Client: My target is S-adenosylmethionine decarboxylase proenzyme from Enterocloster: MTGKETDIAEARQLIVDLYGCRTSCIDDVDSIKNVIHMVCQCIGAGIVEECYHKFSPMGISAVAVITTSHISIHTWPEYGYAAVDIFSCQEDIPGEICRLLTESLKAEQAETRLIKRALNRAKEDVHG

My starting design is a 72-residue minibinder: SSHKRIVAVMGDIAMAKIKNKASPEEQAEIKALIDRLLEKDPNRLQAVLSDFFQKGLSPKELAANLRRALAQ

A model of the two together, with the target as the first chain:
């Protein structure tokens, strides 16, 4: 058995919905960029490509391709809402990441879902 | 402050990352150093933790950097 397969956790997607976010935190591109970079650092992922778009009159869509898949943040400052997706294959720390996002965006409430993706099934199909 | 709370969460993440690499004794020491530096200078703690994450430092290296930051 190779160390690669022993070290691979299941492919996972952490979905975080943040409510009551401070407008200044979620309508500022530099703030969103800092959050994405901080999350990447904390999960041990490198950034491959990143794209940030500021909408008029407000709102941001941000996507970063990372070494373990991607991170995205989409904001609706008019509702104080931010939607965060973190797709990673590494063993993660969903509770701590949720707290980091909540504090960084000054959210009043957060909801999370952790979704397992079918990488192991796909690997079995190749050998089966 | 909100900044201090964010840096506190970064400290918790660092503790999670060293859990399988450090003895319980080393973990307790690093936790105490993080807590002290958080109270003294959150910005300096953030810099130490960011360097730890970026370079993938060992628990011993993290402890040394925390001690150095506290001495300043």
């Amino acid at each position: 058995m190779t160390g690669k397969e022993t070290d691979i956790a299941e492919a996972r997607q952490l979905i975080v919905d943040l409510y009551g976010c401070r407008t200044s935190c979620i309508d500022d591109v530099d703030s969103i960029k800092n959050v994405i970079h901080m999350v990447c650092q904390c999960i041990g992922a490198g950034i491959v490509e990143e794209c940030y778009h500021k909408f008029s009159p407000m709102g941001i869509s941000a996507v970063a391709v990372i070494t373990t898949s991607h991170i995205s943040i989409h904001t609706w400052p008019e509702y104080g809402y931010a939607a965060v997706d973190i797709f990673s294959c590494q063993e993660d720390i969903p509770g701590e990441i949720c707290r980091l996002l909540t504090e960084s965006l000054k959210a009043e409430q957060a909801e999370t879902r952790l979704i397992k993706r079918a990488l192991n099934r796909a690997k079995e199909d190749v050998h089966g | 402050s909100s900044h201090k709370r964010i840096v506190a969460v970064m400290g918790d993440i660092a503790m999670a990352k060293i859990k399988n690499k450090a003895s319980p004794e080393e973990q307790a020491e690093i936790k105490a150093l993080i807590d002290r530096l958080l109270e003294k200078d959150p910005n300096r703690l953030q810099a130490v933790l960011s360097d730890f994450f970026q370079k993938g430092l060992s628990p011993k290296e993290l402890a040394a950097n925390l001690r150095r930051a506290l001495a300043q």

How does it sit?

Consultant: All structures and binding outcomes here are computed, not measured. Along the binder's first helix, Ser2 meets target Lys106, Ile6 meets Glu103 and Ser104, Val9 meets Arg99 and Leu100, and Ile13 nestles against Cys42, Ile93 and Glu96. Binder Arg5 and Asp12 form salt bridges with target Glu103 and Arg99, respectively, while binder Lys17 hydrogen-bonds to the backbone of Cys42. From the binder's third helix, Phe53 rests on target Gln41 and Cys42.

Client: Hypothetically, would I13W make predicted binding worse or better?

Consultant: Far worse, by prediction. Binder Ile13 fits against target Cys42, Ile93 and Glu96, whereas the mutant cannot be placed reliably. Tryptophan is probably too bulky there.

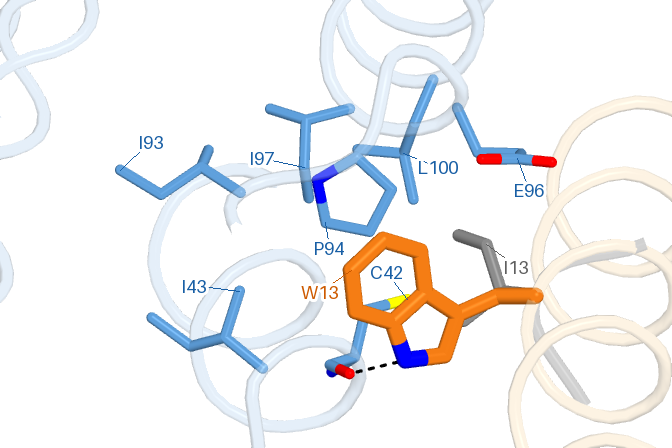
I13W is shown near target Cys42, Ile93 and Glu96, with the old side chain gray, the new one orange and target residues blue. In every panel, a dashed line is a polar contact in that particular model; the text goes by what most predictions agree on, which may be fewer bonds.

Client: Should I6A with V9I be considered a downgrade?

Consultant: No, a predicted upgrade, and it becomes the current lead. Binder residue 6 trades target Glu103 and Ser104 for Met38, while Ile9 keeps Arg99 and Leu100 and adds Glu103. Binder Met10 gains packing against target Met38 and Cys42, though Lys17 loses its hydrogen bond. The helix may settle more snugly, but neither mutation can be credited alone.

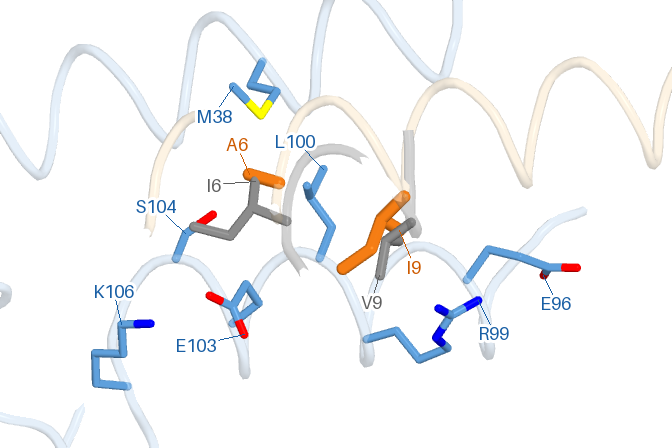
I6A and V9I are shown with target Met38, Arg99, Leu100 and Glu103.

Client: Does A6L with F53L reduce the modelled hold on the target?

Consultant: No, the predicted hold is about the same, so neither is kept. Binder Leu6 reaches target Glu103 and Ser104 as well as Met38, and Leu53 covers Gln41 and Cys42 as phenylalanine does. Touching more residues need not help.

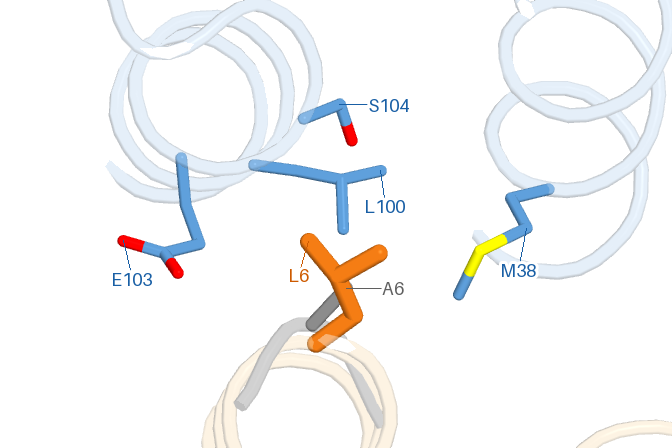
A6L is shown with target Met38, Glu103 and Ser104.

Client: Is Q46W something I'd regret ordering?

Consultant: Probably; predicted binding gets far worse. In the current lead, Gln46 on the third helix hydrogen-bonds to target Gln41. Tryptophan instead lies against Met38 and Gln41, apparently a poor exchange for that polar link.

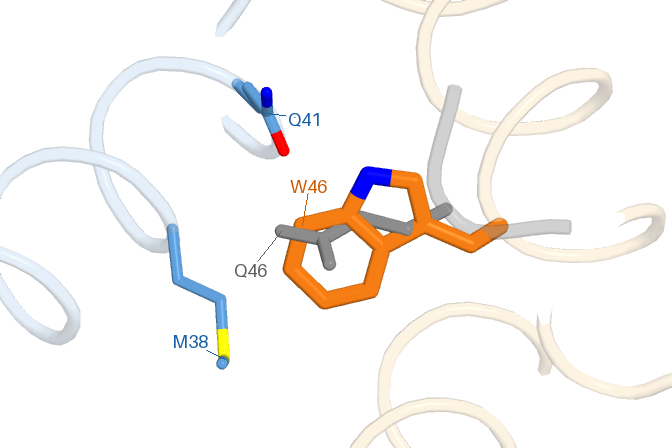
Q46W is shown with target Met38 and Gln41.

Client: If H3F were the only difference from the current lead, would predicted binding remain the same?

Consultant: No, it is expected to decrease. His3, early in the binder's first helix, only grazes target Met38, while phenylalanine makes fuller contact. That does not explain the decline.

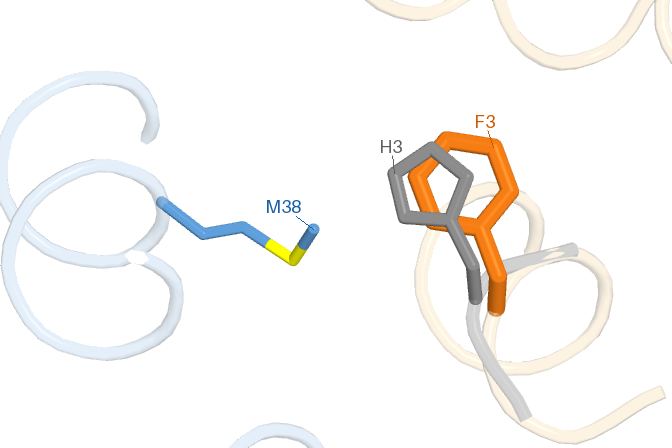
H3F is shown beside target Met38.

Client: Would I13K with F53W make computed binding worse or better?

Consultant: Far worse in the prediction, with no dependable bound arrangement. Lysine would bring a charge where binder Ile13 meets target Cys42 and Ile93, and tryptophan would add bulk where Phe53 meets Gln41 and Cys42. Either could be responsible.

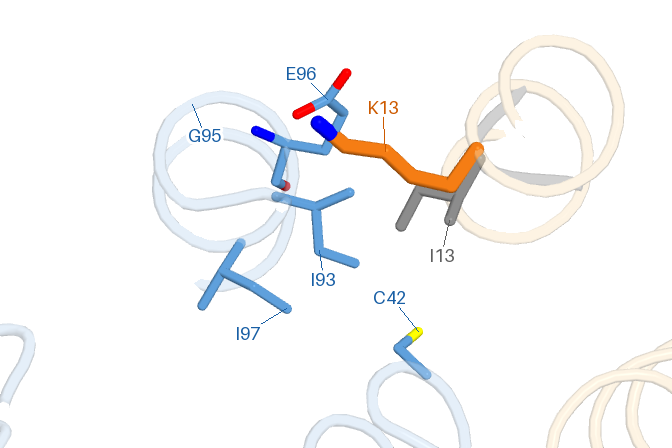
I13K, overlaid on the earlier design's pose, is shown with target Cys42, Ile93 and Glu96.

Client: Should I count S50G with G56K as a downgrade?

Consultant: No, a computed upgrade, and both join the current lead. Losing its side chain leaves third-helix residue 50 just brushing target Gln41, which binder Met10 now contacts. In a binder loop, Lys56 skims target Gln90, where glycine has no stable partner. Gly50 might make room for a closer fit, but the contributions are not separated.

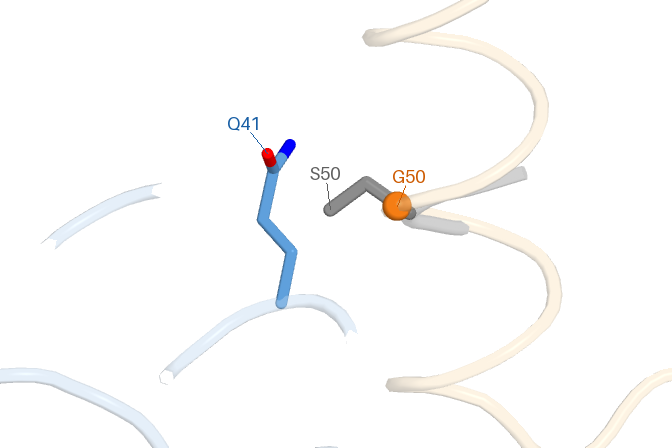
S50G is shown beside target Gln41.

Client: Does R5Q with D12V reduce the predicted hold?

Consultant: Yes, the modelled hold is greatly reduced. The salt bridges to target Glu103 and Arg99 vanish. Binder Gln5 still touches Glu103 and replaces a like-charge encounter with target Lys106 with a hydrogen bond, while Val12 hardly reaches Arg99. The charge pairs seem worth more than the relief from repulsion.

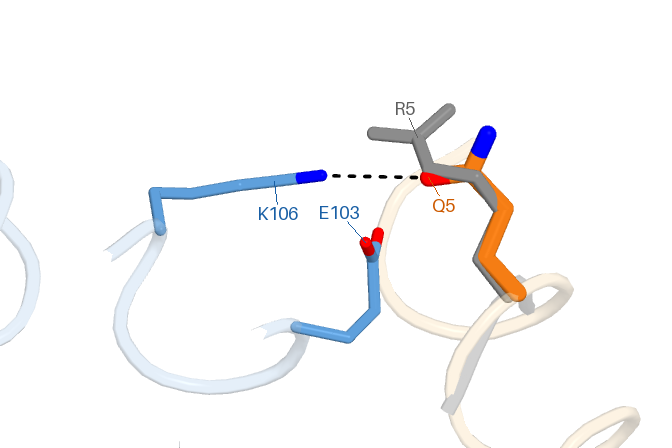
R5Q is shown with target Glu103 and Lys106.

Client: Would I regret ordering I9Q with Q54W?

Consultant: Probably; computed binding is far worse, and the mutant's placement is uncertain. Binder Ile9 lies against target Arg99, Leu100 and Glu103, where a polar amide may fit badly. Binder Gln54 only skirts target Gly44, Ala45 and Gly46, a loop that tryptophan might crowd.

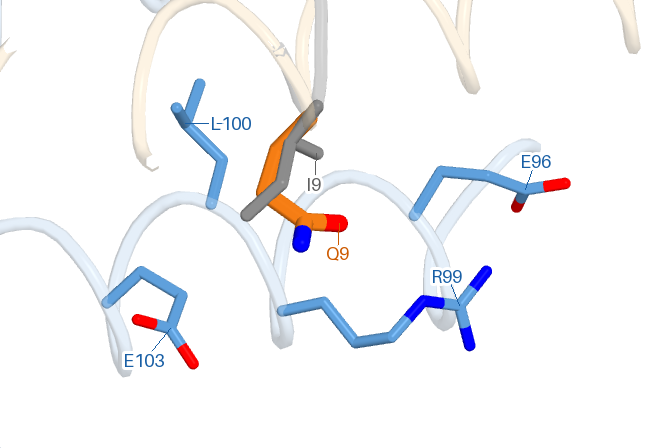
I9Q is shown with target Arg99, Leu100 and Glu103.

Client: With F53M as the only difference, would modelled binding stay the same?

Consultant: No, it is predicted to increase, so this mutant becomes the current lead. Binder Met53 retains target Gln41 and Cys42, while its neighbour Gln54 now rests against Gln41 and Gly44 and hydrogen-bonds to the backbone of Ala45. A flexible chain in place of a rigid ring plausibly lets the helix end sit closer.

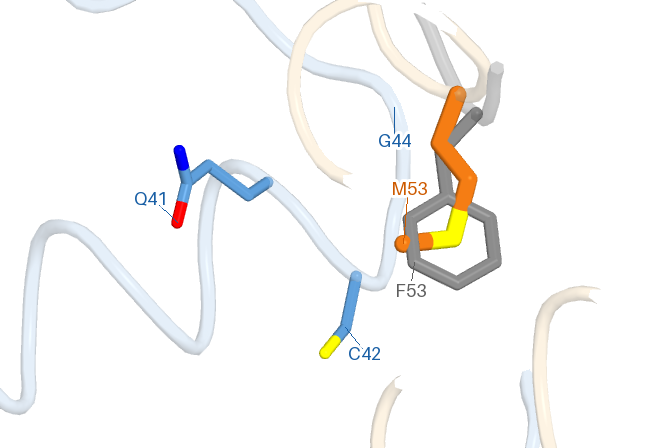
F53M is shown with target Gln41, Cys42 and Gly44.

Client: Would K56Y make expected binding worse or better?

Consultant: Neither, by prediction, so Lys56 stays. In the current lead it hydrogen-bonds to the backbone of target Gly44, and tyrosine does too, suggesting that the positive charge is dispensable.

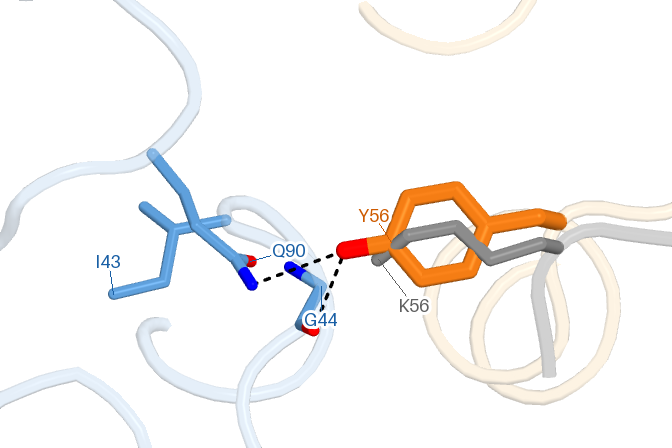
K56Y is shown with target Ile43, Gly44 and Gln90.

Client: Is A6I with M53F a downgrade from the current lead?

Consultant: Yes, a large predicted downgrade. Binder Ile6 adds target Glu103 and Phe53 keeps the same partners, but binder Met10 loses Met38 and Gln41. Binder Ser2 switches its hydrogen bond from the Glu103 backbone to Lys106, and Lys17 regains its bond to Cys42. Together these reversions may shift the first helix out of its better seat.

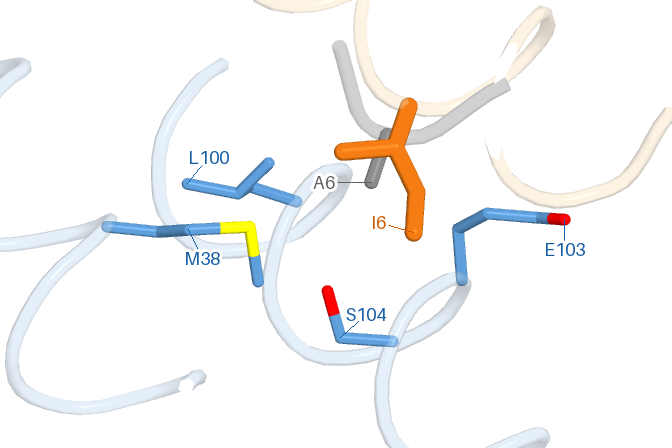
A6I is shown with target Met38, Leu100 and Glu103.

Client: Does Q27R with E61Q loosen the computed hold?

Consultant: No, the predicted hold is essentially unaffected, and neither is adopted. These positions, on the binder's second and fourth helices, have no lasting target contact before or after.

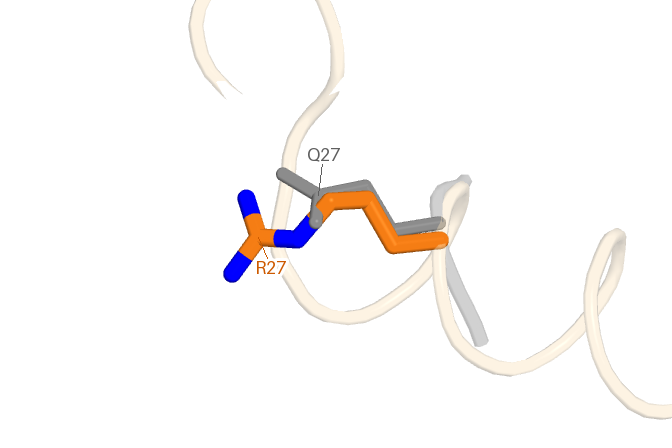
Q27R is shown with no target residue near enough to draw.

Client: Is R5Q with Q46L an order I'd regret?

Consultant: Probably; predicted binding falls sharply. Binder Gln5 touches target Glu103 without the salt bridge, and Leu46 exchanges the hydrogen bond to target Gln41 for contact with Met38. Binder Lys56 also loses its bond to Gly44. Lost polar links are the likely cause, though the blame cannot be divided.

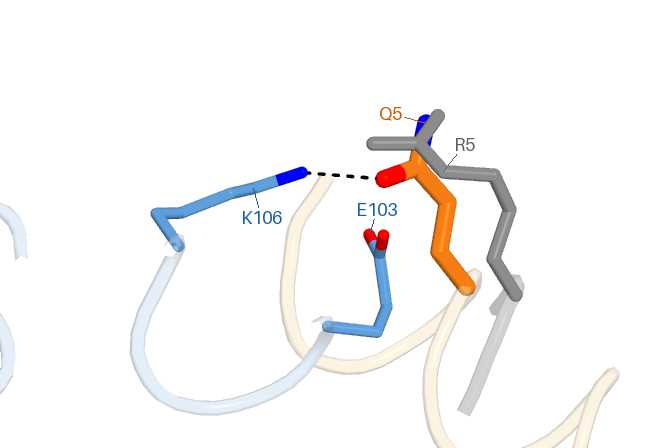
R5Q is shown beside target Glu103 and Lys106.

Client: If only A6I and P42V differed, would predicted binding remain the same?

Consultant: No, it is expected to decrease. Binder residue 42 stays off the interface either way, while Ile6 adds target Glu103 and Ser104. Binder Ser2 and Lys17 rearrange as in the other A6I mutant, and Gln54 gains a hydrogen bond to the target's Cys40 backbone, but Met10 loses its packing and Gln46 its bond with target Gln41. The recurrence casts suspicion on Ile6, although removing proline could also alter the third helix.

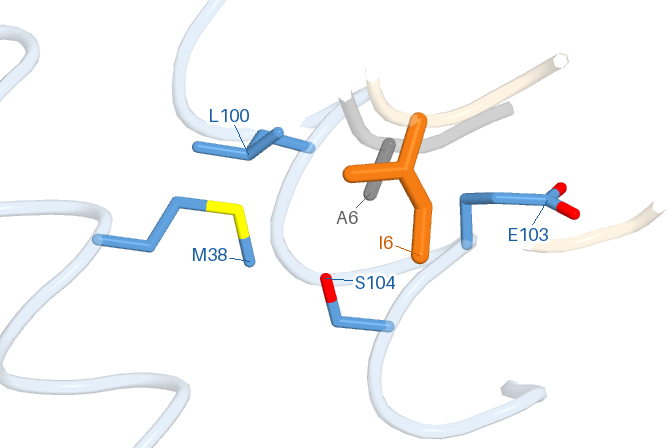
A6I is shown with target Met38, Glu103 and Ser104.

Client: Would I13M with M53F make modelled binding worse or better?

Consultant: Worse, by prediction. Binder Met13 keeps target Cys42 and Glu96 but swaps Ile93 for Ile97 and Leu100, while Phe53 retains Gln41 and Cys42. Binder Gln46 gains packing against Gln41, Gln54 loses it, and Lys56 loses its bond to target Gly44. Undoing the helpful Met53 could explain this, so the effect of Met13 remains unclear.

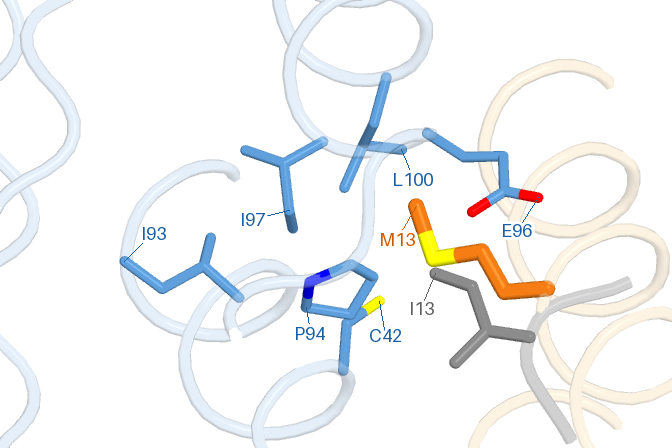
I13M is shown with target Cys42, Ile93, Ile97 and Leu100.

Client: Which design is best overall?

Consultant: The one carrying I6A, V9I, S50G, F53M and G56K, predicted to bind far better than the start, with a confidently modelled interface: SSHKRAVAIMGDIAMAKIKNKASPEEQAEIKALIDRLLEKDPNRLQAVLGDFMQKKLSPKELAANLRRALAQ

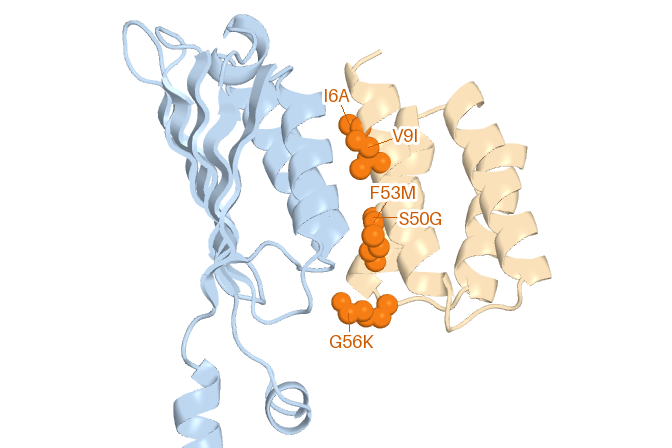
The whole final complex is shown with the target pale blue, the binder pale orange and side chains that differ from the start as orange spheres.

Client: What does this target want from a binder?

Consultant: The predictions favor moderately sized nonpolar side chains at the centre: binder Ile9 against target Arg99 and Leu100, Met10 across Met38, Gln41 and Cys42, and Ile13 against Cys42, Ile93 and Glu96. They prefer methionine to phenylalanine at binder position 53. Small Ala6 and Gly50 also appear to suit, though each arrives with another mutation, and Leu6 is tolerated alongside Leu53.

Around that centre, they favor polar partners: binder Arg5 and Asp12 for target Glu103 and Arg99, Gln46 for Gln41, and hydrogen bonds from binder positions 54 and 56 to the target backbone at Ala45 and Gly44. They disfavor tryptophan at binder position 13 or 46 and phenylalanine at 3. On the weaker evidence of paired mutations, they also argue against isoleucine at 6, glutamine at 9, lysine at 13 and giving up the salt bridges.